How does a binder grip a surface that is partly oily and partly charged? This site on Hypoxic response protein 1, from Archaea, sets valines, a leucine and strand backbone beside a helix bearing acidic side chains. Covering nonpolar groups is generally favorable, but polar groups that lose their water need new partners. Every structure and outcome here is computed, so what is said about binding is a prediction.

Target sequence: MSGGLARLVKDVMTREVLAVSPSTSVYRTAILMAERGVGSCVILSDEKLVGIVTERDFVRRVLAKGLPPRRTRVEKIMTSPVTVIGENATLEEAIEVMADQNVKRLVVVGDSGVTGIISVSDLIKVMGKTEADLSRLPRIFLARETER

Starting nanobody sequence: EVQLLESGGGLVQPGGSLRLSCAASGRTSSVKEMGWFRQAPGKGREFVATITLIGGLTYYGDSVKGRFTISRDNSKNTAYLQMNSLRAEDTAVYYCAAGERYTYGTLMNGNADYWGQGTQVTVSS

This is the structural model for those sequences.
């Protein structure tokens, strides 16, 4: 879409969200993420959002720690609680929350629960369509992911 | 170092309306979410509503959904609870709460970083 149209989180978020239960193994979770081609997965317990895992978490918290993927439950290495944003928030608000909370992904919620995930990558793709949008990217989008 | 001051409580007839205010002072830049809880005599503290200060994401307790509306005015560091169609079971001390994070379930579950002193709402004929 050309031009500088105002956009909401729901207009750019990834809508298909992979979800697993807290008891799902890291091994099974990684297979599902690879099959779906996604870099993150939410953890739901009784339909409630309780955590998130990323490919980077598998490297840092499983592989680098020597944990056995088939016997390690995802709840043991997930990030909890989860930073969220409403689906009707603006992209500028999403950027502000990411910068303030020092995170590169937000789980998007609506009236019925999780409706998507929005990432720095999603924002760069949308903003990279105009030169003016690129100049507004906060430093966190261009810097390393920091510890929580 | 964040102080929360509630106002707007009082006595109201069934079916009536009341608006509560909660003003934050001190290190208000740390406040990311504000909300309301209530405690009726002989009962535990019940979640009422929360709002994020950036993005305006709201959550409501089942017993108040559709009747209460939470809002905020960030320039005044203030959250409001508009309570309509009040019922006798809404009688309680209402507490303002605030949290320093935009995290799912944290404030809603009562894990607040700051609490107000409470304001009494009484609904009686």

Numbering is sequential along each chain, rather than by an antibody scheme. Initially, the binder's Lys32 in CDR1 forms a salt bridge with target Asp100. From CDR2, Ile54 lies against the target's helix and Leu57 against its strands, while CDR3 residues Tyr102, Thr103 and Tyr104 run along target residues 81 to 84. Each trial modifies the parent, the best design so far.

What happens with Y102V/Y104F in CDR3? The pair comes out far behind in the prediction. In the parent, Tyr102 and Tyr104 form backbone hydrogen bonds with target Val84 and Val82, respectively. The first also rests against target Val97 and Gln101, the second against Leu49 and Val84. The variant has no reliable pose, and neither replacement can be blamed individually.

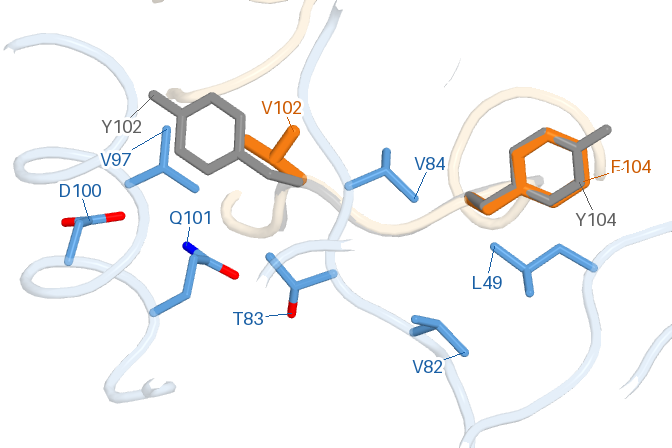
Y102V/Y104F near target Val82, Val84 and Val97, with old side chains gray, new ones orange and target residues blue. The close-ups each come from a single predicted structure, whose polar contacts are dashed; a bond that most other predictions lack is treated as absent in the text.

How does L57V fare in CDR2? It comes out behind. Leu57 touches target Gly86 and Val109, whereas the shorter valine meets Val84, Ile85 and Val109. Binder Gly55 gains a backbone hydrogen bond with target Gly86, but binder Tyr104 loses its packing against Val84. The rearrangement apparently costs more than it returns.

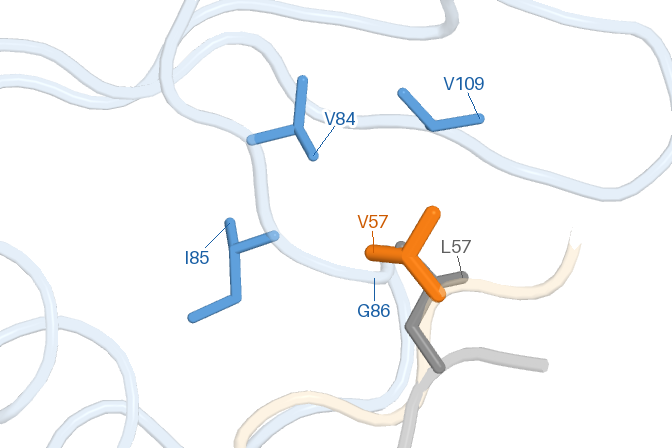
L57V beside target Val84, Ile85, Gly86 and Val109.

What about L57I/E100D, spanning CDR2 and CDR3? This variant falls behind the parent, and its placement is uncertain. Binder Glu100 only grazes target Gln101, so suspicion falls on position 57, where isoleucine, like valine, branches close to the backbone. The pairing leaves that unproven.

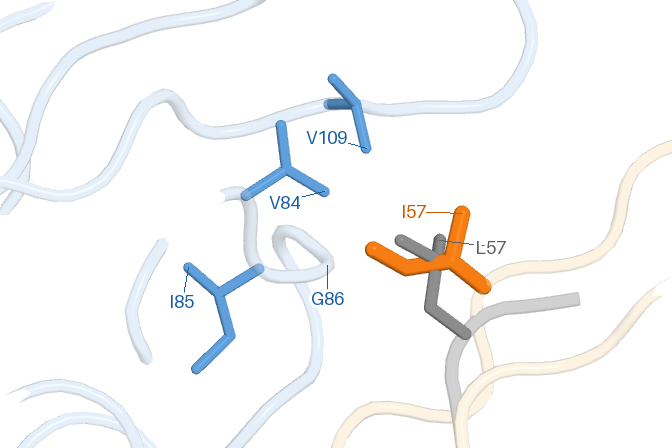
L57I near target Gly86 and Val109.

Where does L57S place? The prediction puts it far behind, with no dependable pose. Small, polar serine presumably cannot cover target Gly86 and Val109 as leucine does. Taken together, the variants here suggest that both nonpolar bulk and shape matter.

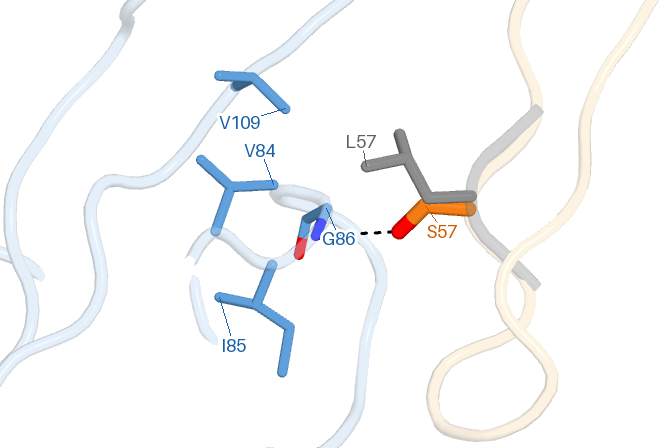
L57S alongside target Gly86 and Val109.

What does T103E do in CDR3? It comes out ahead and enters the parent. Threonine touches target Pro81 and Val82, while glutamate keeps only Pro81. Nearby, binder Arg101 gains a hydrogen bond to target Gln101. Glutamate shows no salt bridge of its own, so the benefit may be indirect, through the way the loop settles.

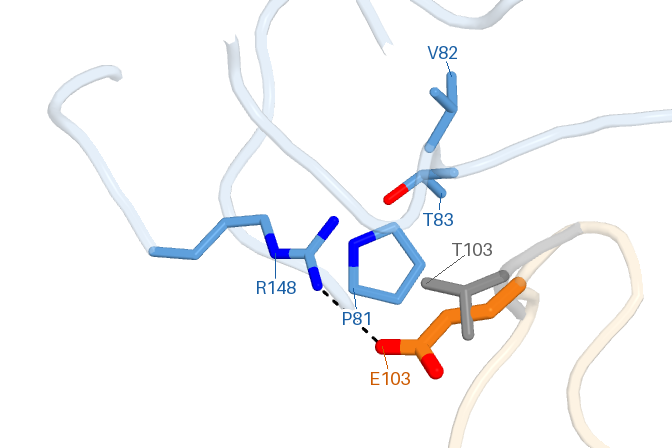
T103E with target Pro81, Val82, Thr83 and Arg148.

How does the new parent respond to Y102F, which removes a hydroxyl? The variant comes out behind. Phenylalanine still lies against target Val97 and Gln101, but the backbone hydrogen bond with Val84 disappears, as does binder Arg101's bond to Gln101. The hydroxyl makes neither bond itself, so it may help position the loop.

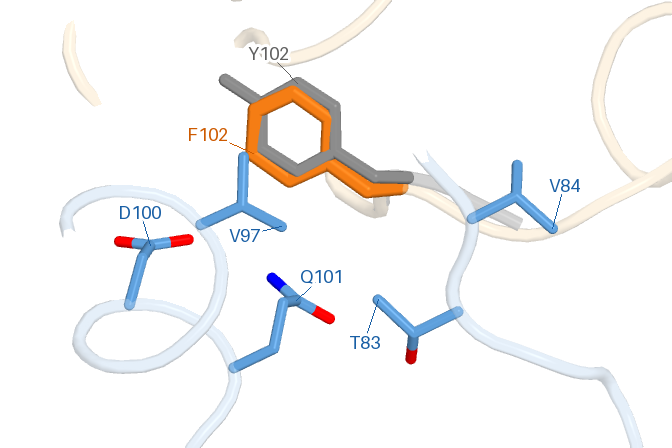
Y102F among target Val84, Val97 and Gln101.

What follows from T52M in CDR2? The design moves ahead in the prediction, and methionine is carried forward. Threonine has no consistent contact with the target, whereas the longer, flexible methionine reaches target Val84. Extra nonpolar cover on this strand is the likely benefit.

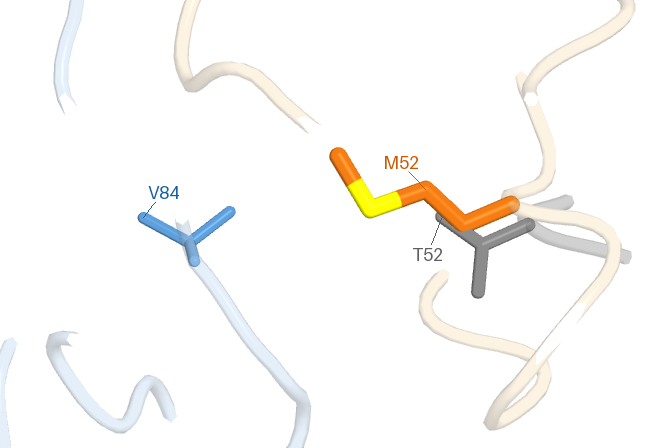
T52M and target Val84.

How does Y102L compare? It finishes far behind. The parent's Tyr102 now also hydrogen-bonds through its backbone to target Gln101. Leucine retains the Val84 backbone bond and the Val97 contact but loses Gln101 entirely, and binder Lys32 stops packing against target Asp100. Nonpolar character alone seems insufficient without tyrosine's shape and reach.

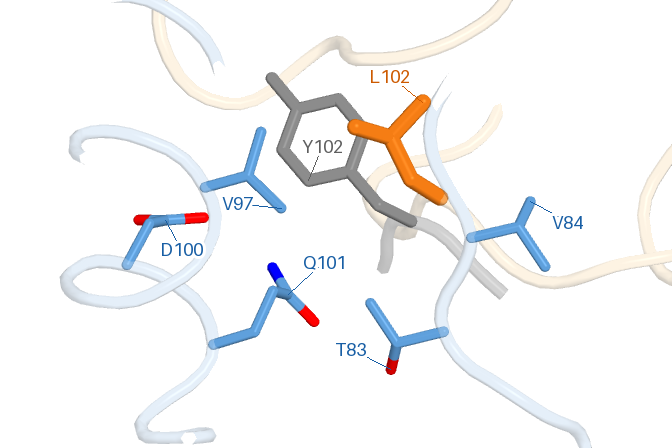
Y102L near target Val84, Val97, Asp100 and Gln101.

What is the result of R101H/Y102D in CDR3? The pair lands far behind, without a trustworthy pose. Both original residues engage target Gln101. Histidine is shorter than arginine, and aspartate would bring negative charge near target Val97 and Asp100 in place of a ring. Either replacement could contribute.

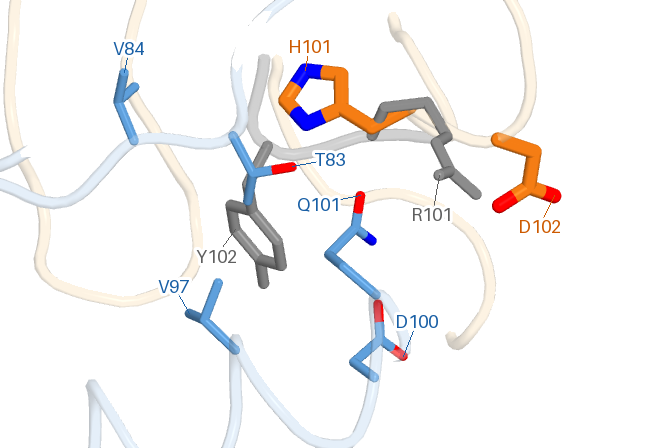
R101H/Y102D laid onto the parent's pose, near target Val84, Val97, Asp100 and Gln101.

What does I54N bring to CDR2? It comes out behind. Isoleucine rests on target Glu93, Glu96 and Val97. Asparagine still touches Glu93 and Val97 and hydrogen-bonds to Glu96 and the Glu93 backbone, while binder Gly55 adds a backbone bond to Glu93. These bonds may not repay the cost of stripping water from a neutral amide and giving up isoleucine's packing.

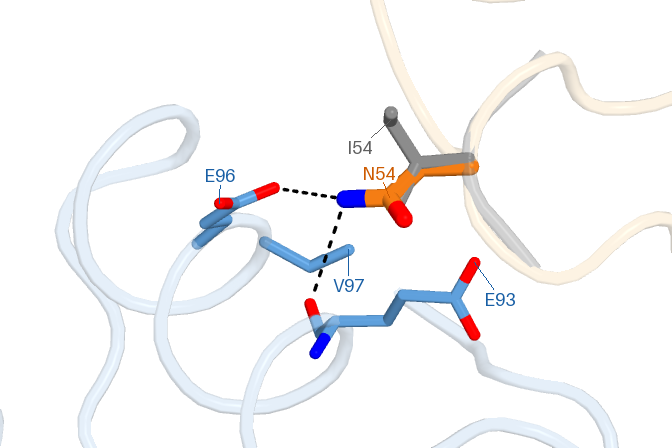
I54N beside target Glu93, Glu96 and Val97.

How does Y102R perform? The prediction leaves it far behind. Arginine touches target Val97 and Gln101 and hydrogen-bonds to the Val84 backbone, but tyrosine's backbone-to-backbone pairing with Val84 and its bond to Gln101 are gone. Binder Lys32 also loses its packing on target Asp100, and binder Arg101 its bond to Gln101. A long, flexible chain seems unable to organize this region as tyrosine does.

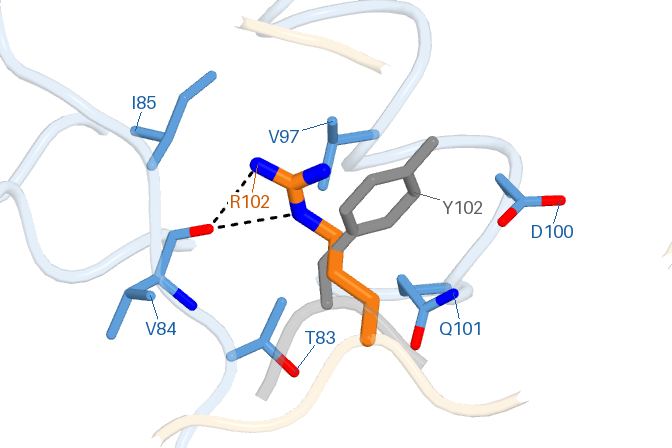
Y102R among target Val84, Val97, Asp100 and Gln101.

Where does I54Q/E100N leave the design? It ends up far behind. Glutamine touches target Glu93 and hydrogen-bonds to Glu96, but gives up Val97. Binder position 100 just brushes target Gln101 before and after. The lost nonpolar contact is a plausible cause, although the two replacements are not separated.

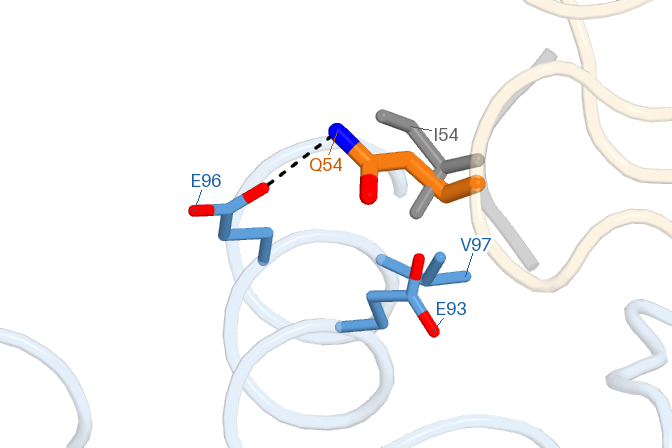
I54Q near target Glu93, Glu96 and Val97.

What happens with I54R/Y59F, both in CDR2? The pair comes out ahead, and both join the parent. Arginine forms a salt bridge with target Glu96 while keeping contact with Val97, and binder Gly55 gains a backbone hydrogen bond to target Glu93. Tyr59 scarcely meets target Val109, and phenylalanine has no steady contact. Arginine's charged tip and hydrocarbon stem plausibly suit this mixed patch, but neither replacement is tested alone.

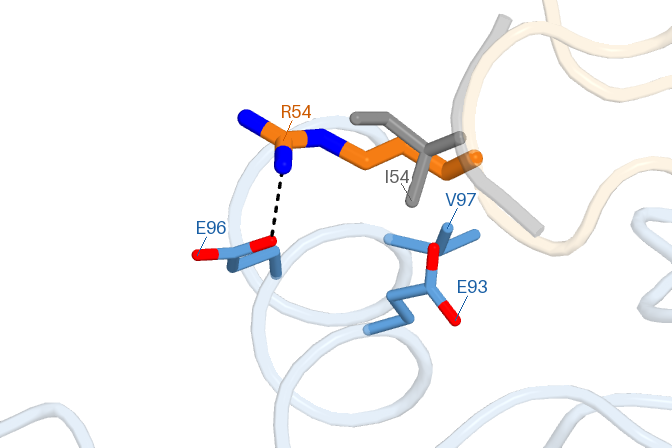
I54R with target Glu93, Glu96 and Val97.

How does Y102Q/Y104L fare in CDR3? It falls far behind, and no convincing pose emerges. Both aromatic rings are removed, one from target Val97 and Gln101, the other from Leu49 and Val84. They may support the loop's backbone pairing, though the separate costs are unknown.

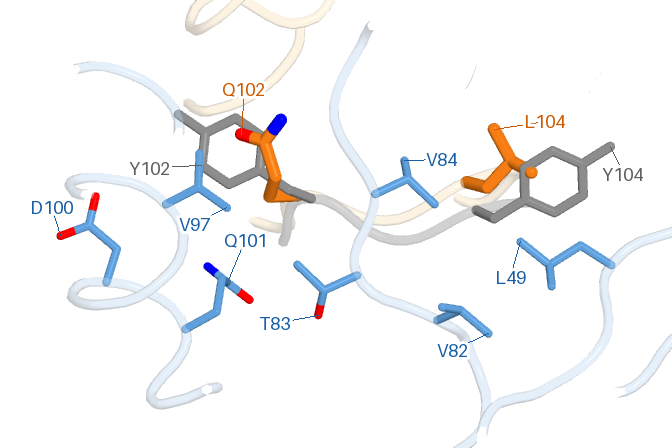
Y102Q/Y104L near target Leu49, Val82, Val84, Val97 and Gln101.

And E103M/Y104I, in the same loop? This also comes out far behind, with its placement unresolved. Tyr102 remains, but the glutamate against target Pro81 and the ring against Leu49 and Val84 give way to aliphatic side chains. Tyr104 may matter in its own right, although losing Glu103 could also explain the drop.

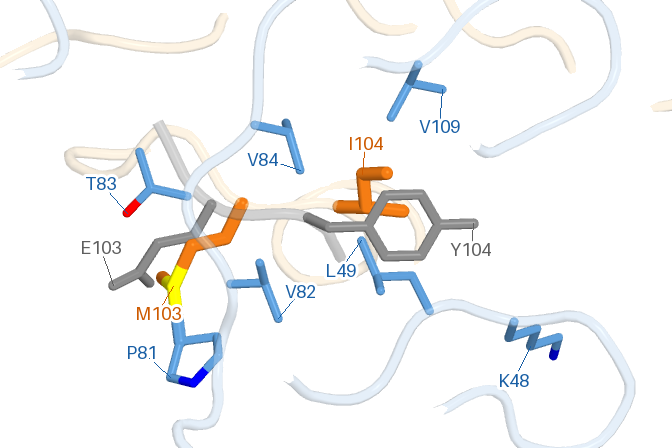
E103M/Y104I near target Leu49, Pro81, Val82 and Val84.

What does R101M do in CDR3? It trails the parent in the prediction. Methionine touches target Gln101 but cannot reproduce arginine's hydrogen bond, and binder Arg54 loses contact with target Val97. A hydrogen-bond donor appears more useful here than packing alone.

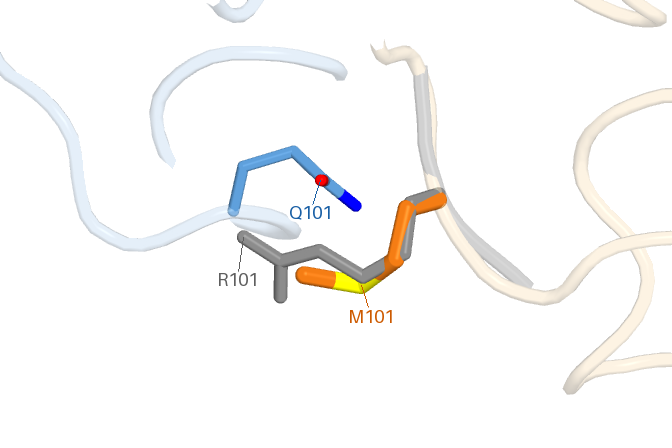
R101M beside target Gln101.

The best design overall carries T52M/I54R/Y59F/T103E. It comes out far ahead of the start in the prediction, with a confidently modelled interface.

Final nanobody sequence: EVQLLESGGGLVQPGGSLRLSCAASGRTSSVKEMGWFRQAPGKGREFVATIMLRGGLTFYGDSVKGRFTISRDNSKNTAYLQMNSLRAEDTAVYYCAAGERYEYGTLMNGNADYWGQGTQVTVSS

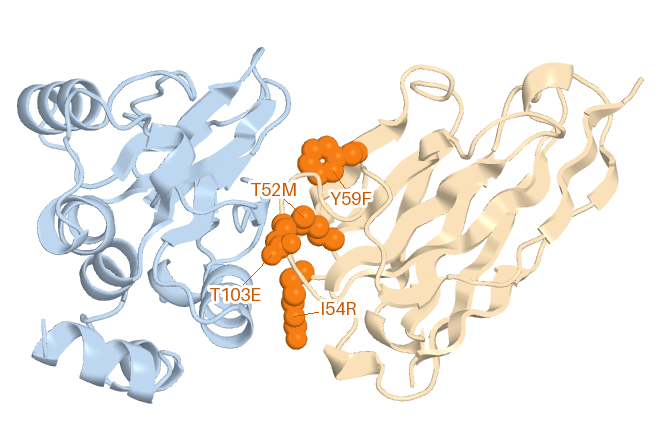
The whole final complex, with the target pale blue, the binder pale orange and side chains that differ from the start as orange spheres.

What, then, does this target want from a binder? The predictions favor a CDR3 that pairs its backbone with target Val82 and Val84, using tyrosines at 102 and 104. Evidence is strongest for Tyr102, where every replacement falls behind, even phenylalanine; Tyr104 is only ever changed alongside another residue. Next to them, the predictions favor the donor Arg101 facing target Gln101, and Glu103 by target Pro81.

In CDR2, they favor nonpolar side chains of suitable reach over the strands: Met52 on target Val84, and Leu57 on target Gly86 and Val109. Along the acidic helix, the best design uses positive charges, with Arg54, introduced together with Phe59, at target Glu96 and the untested Lys32 at target Asp100. The predictions argue against removing the CDR3 tyrosines, shortening Leu57, placing neutral amides at binder position 54, or trading Arg101's hydrogen bond for nonpolar contact.